Interface changes in a minibinder against a Streptomyces DsbA family protein

The target is a DsbA family protein from Streptomyces: MSDTDPARPVLDVWCALQCPDCRTALADLRALRDRFGDALEIRLRHFPLERHRHAHAAAQAAEEALAQGQGWPYAEAVLARTGELAERGELLLVEIARELGLDAEEMDTALIDGRHILIVDADQAEGKAIGVTGTPTYVIGGERLDGGKSQEGLRARIEEIAARLLDGRS

The starting minibinder has 82 residues: GRKFTPEEVERIAPFFRRNLQSGLPDEDVEEILRNLERTGNPQEAMAPVIARASGPQRKRLERIAETMEGLAERILAYLDAQ

Predicted complex (target, then binder):
């Protein structure tokens, strides 16, 4: 009957890994993951902020962790330690990789050779093009939701949009 | 090595600033960028900061210097494709 399947809904989360508001958002992301499971893809999009000295390096590290199979677990671990990141920078990023059982030597090499710089900068450029000005910012179903000032009610709105998109797939 | 023009350095400098600022004081990052604009050569740009460093930090900076030319070329190619 239908020759097309609607794409699986994607929640893009524009985030800076040194940002405390992104850390606060982790509870909502966990709840969304619990409710929707694999039916909703939650995708990390990088938007390092200029005021966060280590945010760009942390985003590059998260891309390396993703390449090693643990993108979100790595990003969450970095976000849990934003104060420590501010003081220790890339030493912490490599240590977190080791703590998670990733290849920490390859993580260090990736930060040295800059292999992920352009992926991070392409995300940031796309975020700017669609109007992202702070983090976290959510995009789902074509709607941009700004969590940088307040995250109150945003999970409920995201859930409503995701549920509507999933009903449309049936 | 390849010598980068001042115009090319101006285009790549924001990328290097972001990549270097995590591991170096702002004064060192700006010294590297000024030297890169003056010489067009990443190894020469890094040399004074490397000379002042010691231990594991010195070795890390030496590795960074070895990768800078290739990274700069990838950045310029990316920017030209935009």
């Amino acid at each position: 009957m239908s020759d097309t399947d609607p794409a699986r809904p994607v929640l893009d989360v524009w985030c800076a890994l040194q940002c405390p508001d992104c850390r606060t958002a982790l509870a909502d992301l966990r709840a969304l993951r619990d409710r929707f499971g694999d039916a909703l893809e939650i995708r990390l999009r990088h938007f390092p902020l200029e005021r966060h000295r280590h945010a760009h390096a942390a985003a590059q590290a998260a891309e390396e962790a993703l390449a090693q199979g643990q993108g979100w677990p790595y990003a969450e671990a970095v976000l849990a330690r934003t104060g420590e990141l501010a003081e220790r920078g890339e030493l912490l990023l490599v240590e977190i990789a080791r703590e998670l059982g990733l290849d920490a030597e390859e993580m260090d090499t990736a930060l040295i050779d800059g292999r992920h710089i352009l992926i991070v900068d392409a995300d940031q450029a796309e975020g700017k093009a669609i109007g992202v000005t702070g983090t976290p910012t959510y995009v789902i179903g074509g709607e941009r939701l700004d969590g940088g000032k307040s995250q109150e009610g945003l999970r409920a709105r995201i859930e409503e949009i995701a549920a509507r998109l999933l009903d449309g797939r049936s | 090595g390849r010598k980068f023009t001042p115009e090319e350095v101006e285009r790549i400098a924001p990328f290097f600033r972001r990549n270097l600022q995590s591991g170096l004081p702002d004064e060192d990052v700006e010294e590297i960028l000024r030297n890169l604009e003056r010489t067009g050569n990443p190894q020469e740009a890094m040399a004074p900061v490397i000379a002042r460093a010691s231990g594991p930090q010195r070795k890390r900076l030496e590795r960074i210097a070895e990768t800078m030319e290739g990274l700069a070329e990838r950045i310029l190619a990316y920017l030209d494709a935009q």

All structures and binding outcomes here are computed predictions, not measurements.

The first mutant, R18->N/S22->N/R63->H, is strongly disfavored by the calculation relative to its parent, the starting design. In binder helix 1, N18 still lies against target H56 but cannot form the salt bridge to target D121. In the following loop, N22 loses the hydrogen bonds to target H54, and in helix 4, H63 gives up the links to target D108 and I112. Hydrogen bonds to target R53 and the I112 backbone also disappear, so the cost probably reflects losses across the site.

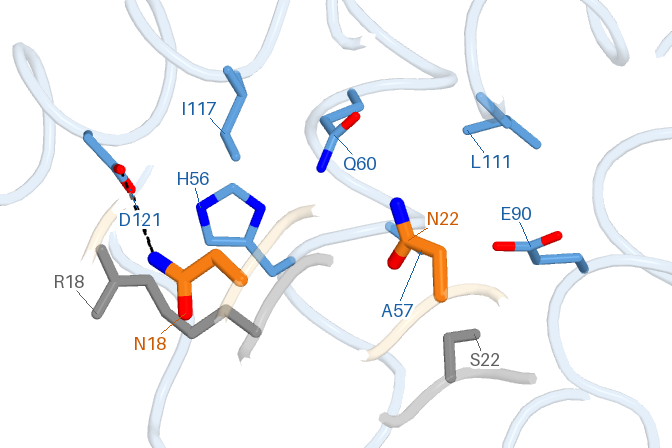
Binder changes S22->N/R18->N near target H56, E90 and D121, with old side chains in gray, new ones in orange and target residues in blue. Dashes in these pictures mark polar contacts in a single prediction; a bond that most other predictions lack is treated as absent in the text.

With F15->P/I64->V/L71->I, the modelled interaction gets much weaker. In helix 1, F15 rests against target L118 and D121, whereas proline only grazes D121 and may also strain the helix. In helix 4, the shorter V64 nearly loses target I112. Binder I71 reaches target D113 and G114 as well as I117, which apparently does not make up for the lost packing.

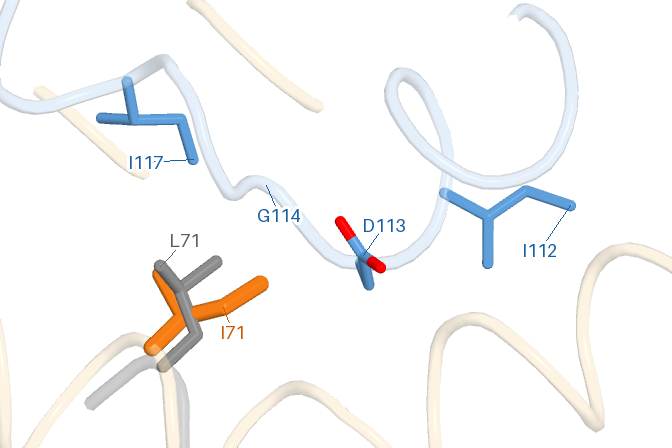
Binder change L71->I beside target I112, D113, G114 and I117.

F15->H/N19->D/R63->D also comes out far behind the starting design in the prediction. Binder H15 gains a hydrogen bond to target D121 but leaves L118, and binder D63 loses the bonds to target D108 and T109. Binder D19 keeps the contacts of the asparagine. Replacing a positive charge and adding two carboxylates plausibly suits this largely acidic surface poorly.

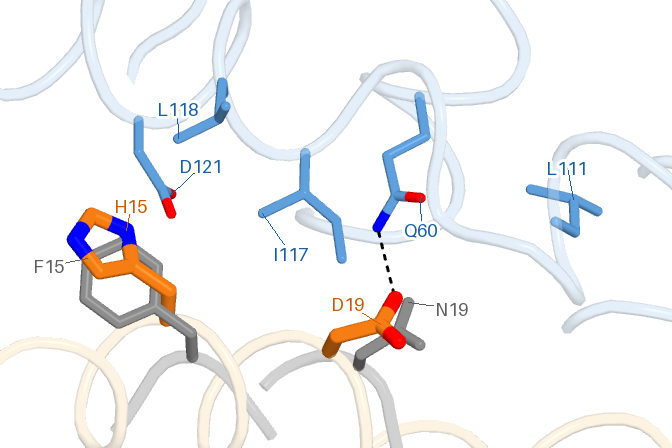
Binder changes N19->D/F15->H with target Q60, I117, L118 and D121.

The single change Q21->M, in helix 1, leaves predicted binding about the same and is not kept. Both residues make a backbone hydrogen bond with target R53, so the glutamine amide appears dispensable.

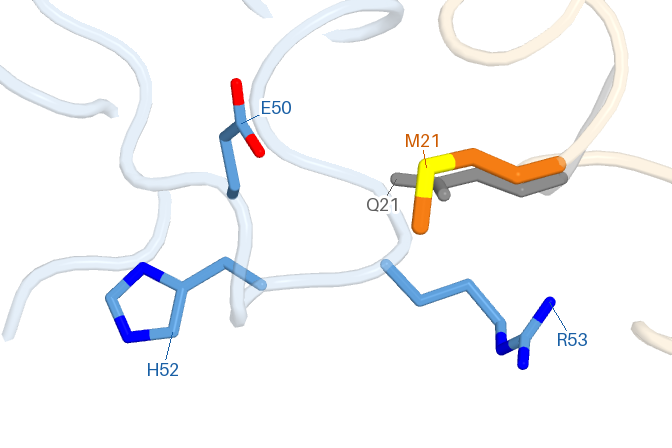
Binder change Q21->M near target E50, H52 and R53.

D26->G/L71->A/Y78->R is predicted to impair binding severely. The mutant cannot be placed reliably on the target, so only the old contacts can be read. In the parent, D26 of helix 2 pairs with target R53, while L71 and Y78 of helix 4 cover target I117 and L118, respectively. Losing a salt bridge and this nonpolar cover together is a likely cause.

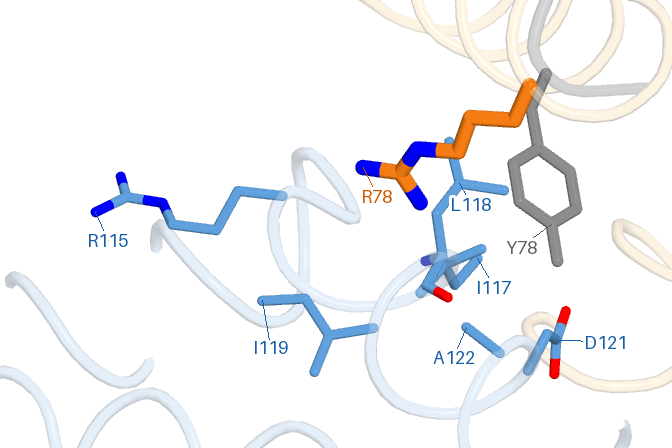
Binder change Y78->R, laid onto the parent's pose, with target R115, L118 and D121.

With N19->H, the modelled interface improves, and this mutant becomes the parent. In helix 1, N19 hydrogen-bonds to target Q60 and lies against target I117. Histidine keeps the I117 contact but bonds instead to the backbone of target I112. Since this is the only change, the gain belongs to it, perhaps because the ring ties helix 1 to a residue that helix 4 already holds.

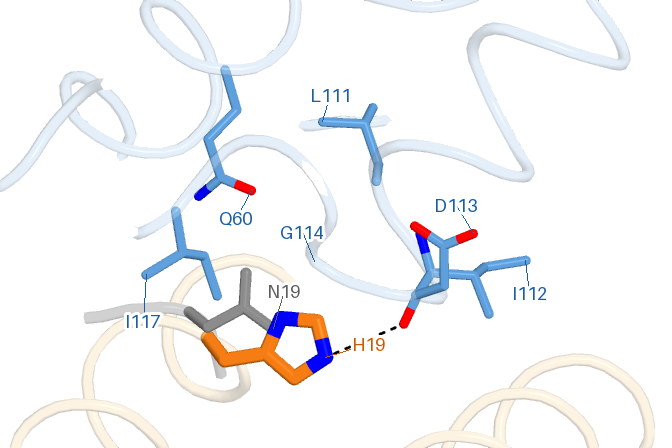
Binder change N19->H among target Q60, I112 and I117.

R18->L/Q21->M/G23->V is favored by the calculation over that parent, and all three changes are carried forward with H19. Binder L18 stays against target H56 without the salt bridge to D121, binder M21 now lies along target R53, and V23 in the binder loop brushes target E90. Target D121 finds a new hydrogen-bond partner in binder Y78. Meanwhile, binder H19 and L71 ease away from target I117, and binder S22 loses a hydrogen bond to target H54. Added nonpolar contact around target R53 may outweigh these losses, but no single change can be credited, and Q21->M alone is neutral in the starting design.

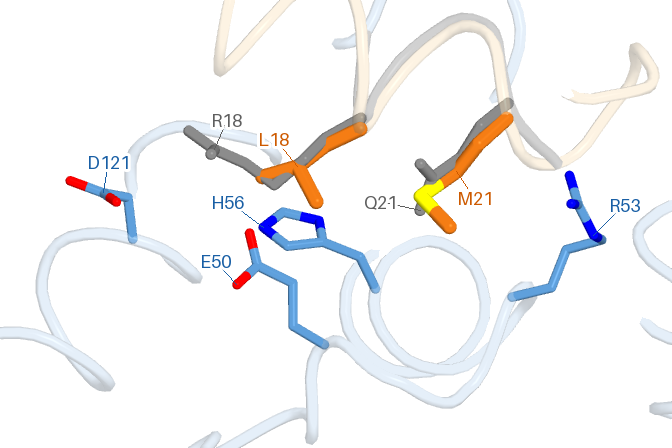
Binder changes R18->L/Q21->M with target E50, R53, H56 and D121.

Against this new parent, the modelled interface deteriorates sharply with H19->D/D26->W/Y78->M. No dependable arrangement of the complex emerges. The replaced side chains bond to the target I112 backbone, R53 and D121, respectively, so the mutant probably gives up polar anchors on three different helices at once.

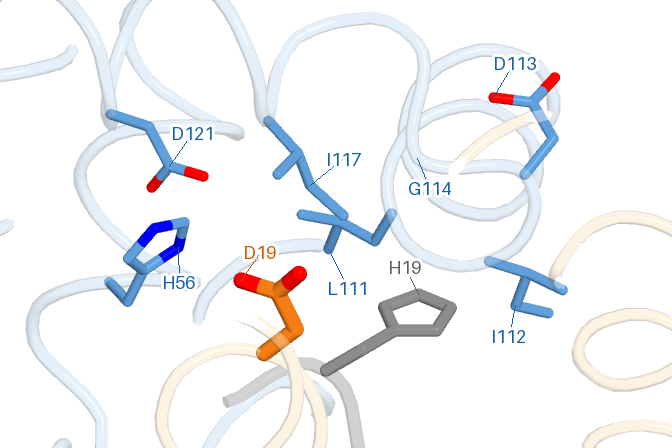
Binder change H19->D near target L111, I112, D113 and I117.

F15->V/M21->S/S22->R comes out behind in the prediction. The smaller binder V15 meets target I117 instead of L118 and D121, and binder S21 makes no lasting contact. Binder R22 turns the serine's hydrogen bond with target E90 into a salt bridge and also reaches target L111. However, binder positions 21, 24 and 26 all release target R53, which suggests that the new loop contacts are worth less than those given up.

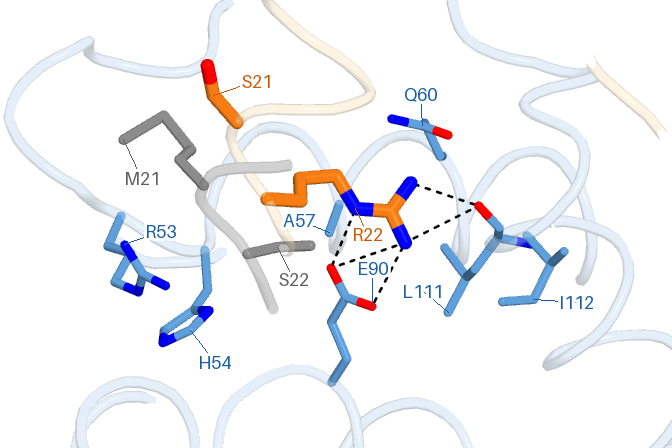
Binder changes S22->R/M21->S with target R53, E90 and L111.

The calculation strongly disfavors L18->R/L24->G/I75->K. Binder R18 regains its salt bridge to target D121, and K75 in helix 4 forms another in place of a light contact with target L118. In exchange, D121 loses its contacts with binder F15 and Y78. In the binder loop, G24 retains the backbone bond to target R53, although glycine may loosen the loop. Charge pairing at target D121 is evidently not enough to rescue this combination.

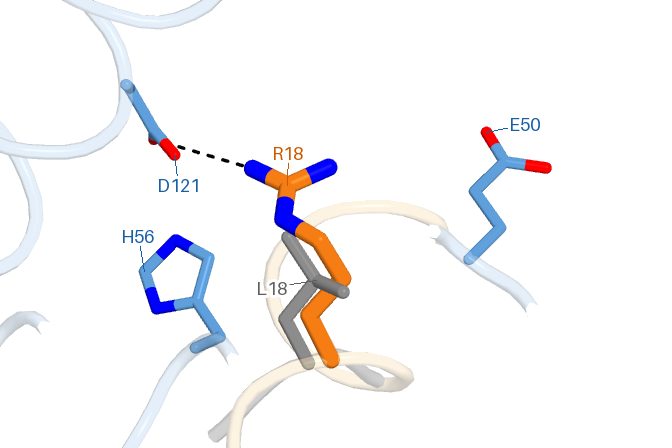
Binder change L18->R beside target E50, H56 and D121.

The modelled interaction gets weaker with I64->V/I75->F/Y78->F, all in helix 4. Binder F75 makes fuller contact than isoleucine, settling against target I117 and L118. Binder V64 again hardly reaches target I112, however, and F78 keeps target L118 but lacks the hydroxyl that bonds to D121. Either loss could outweigh the extra aromatic packing.

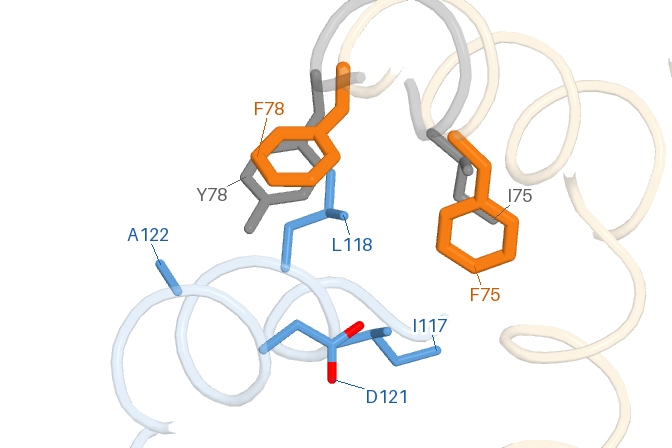
Binder changes Y78->F/I75->F with target I117, L118 and D121.

H19->R comes out about level in the prediction, and the parent keeps its histidine. Arginine preserves the bond to the target I112 backbone, adds one to the L111 backbone, pairs with target E90 and lies across I112 and I117. These richer contacts do not explain the unchanged outcome. The cost of ordering and desolvating a long charged side chain may offset them.

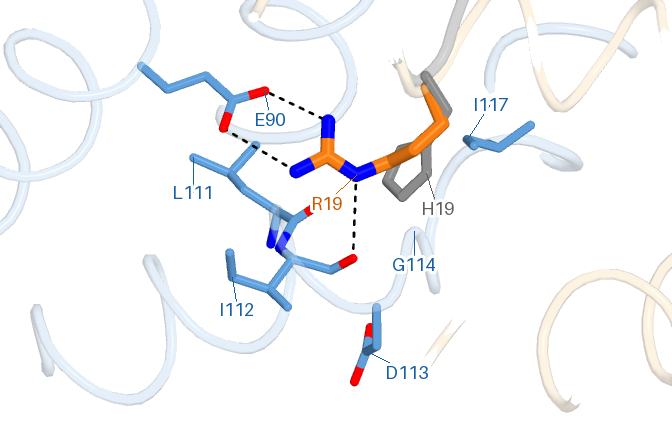
Binder change H19->R among target E90, L111, I112 and I117.

M21->L/S22->A/L24->D is predicted to impair binding greatly. Binder positions 21 and 24 keep their backbone bonds to target R53, but the branched L21 no longer lies along it as methionine does. Binder A22 meets target A57 and cannot make the serine's hydrogen bond to E90. Binder L18 also leaves target H56, and Y78 loses its bond to target D121, suggesting that changes around the loop shift the wider interface.

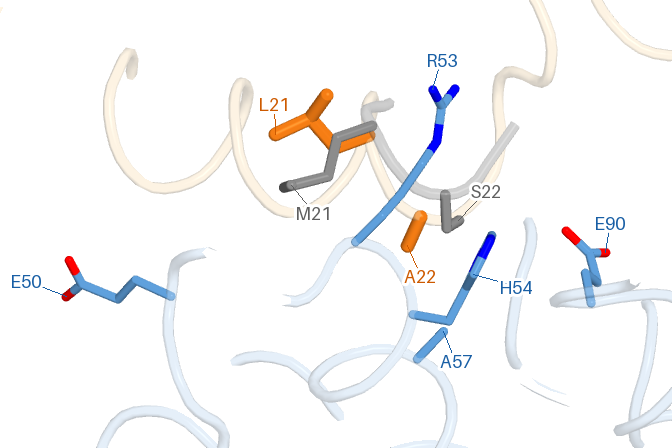
Binder changes S22->A/M21->L near target R53, A57 and E90.

For F15->Y/H19->K/Y78->M, the modelled interface deteriorates. Binder Y15 keeps the phenylalanine's contacts and adds target I117. Binder K19 pairs with target E90, lies against I112 and I117, and moves its backbone bond from I112 to L111. Binder M78 still covers target L118 but cannot replace the tyrosine's bond to D121. The lost bonds to I112 and D121 are plausible causes, though neither is tested alone.

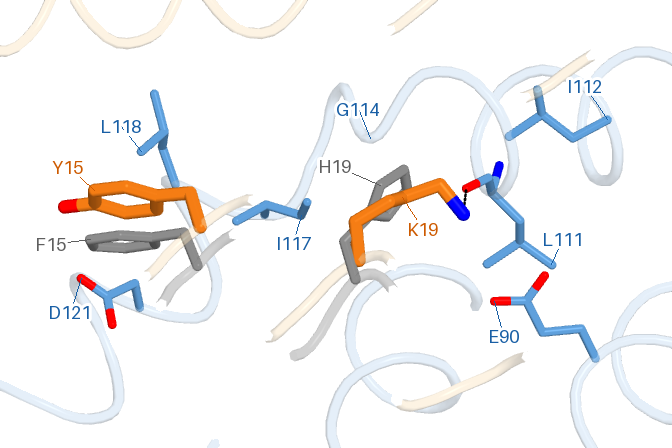
Binder changes H19->K/F15->Y with target E90, L111, I117 and D121.

D26->N/R60->P/L71->Y falls far behind the parent in the prediction, and its position on the target is uncertain. Binder N26 lacks the charge that pairs with target R53. In the parent, R60 bridges target E90 and D108 and rests on I112, whereas proline cannot form those salt bridges and may distort helix 4. Binder L71 only skims target D113, G114 and I117, and how tyrosine would fit there is unknown.

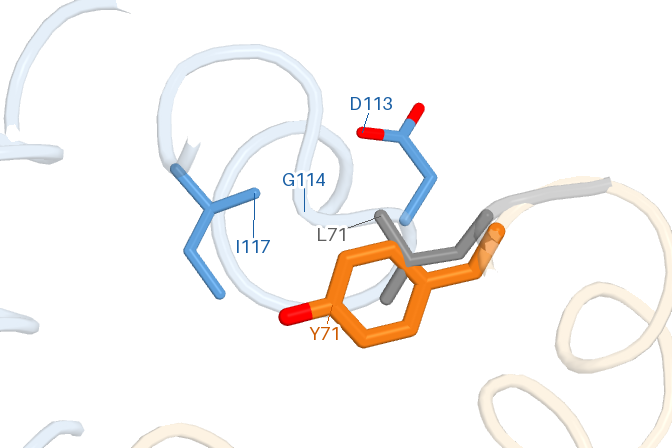
Binder change L71->Y, laid onto the parent's pose, beside target D113, G114 and I117.

The best design overall carries R18->L/N19->H/Q21->M/G23->V. It is strongly favored by the calculation over the starting design, and its interface is modelled with confidence.

Its sequence is: GRKFTPEEVERIAPFFRLHLMSVLPDEDVEEILRNLERTGNPQEAMAPVIARASGPQRKRLERIAETMEGLAERILAYLDAQ

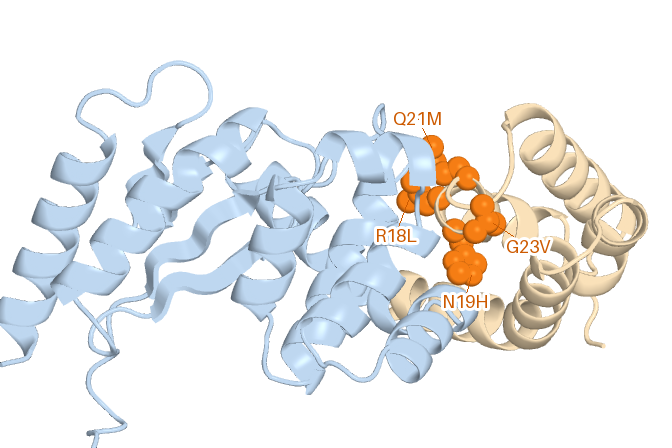
The whole final complex, with the target in pale blue, the binder in pale orange and the side chains that differ from the start as orange spheres.

The predictions favor a binder that covers target I112 and L118 with nonpolar surface and surrounds them with well-placed polar bonds. The clearest evidence is at binder position 19, where histidine bonds to the target I112 backbone and outperforms asparagine, while arginine does about as well as histidine. Most other preferences are inferred from combined changes. They point to an aromatic ring at binder position 15 for target L118 and D121, isoleucine at 64 to reach target I112, and tyrosine at 78 to cover L118 while bonding to D121. Binder arginines at 60 and 63 complement the acidic patch of target E90 and D108. Binder T67 and R74 bond to the target backbone at I112 and D113, but no alternatives are tested.

Around target R53 and H56, the predictions favor binder L18, M21 and V23 as a set, with an acidic residue at 26 for R53 and a small hydrogen-bonding serine at 22. They disfavor combinations that put proline in the contacting helices, shrink the nonpolar side chains, introduce aspartate at binder positions 19, 24 or 63, or remove the D26 charge or Y78 hydroxyl. Extra salt bridges to target E90 or D121 bring no predicted gain in any mutant that adds them, so they are a poor reason to give up existing packing and hydrogen bonds.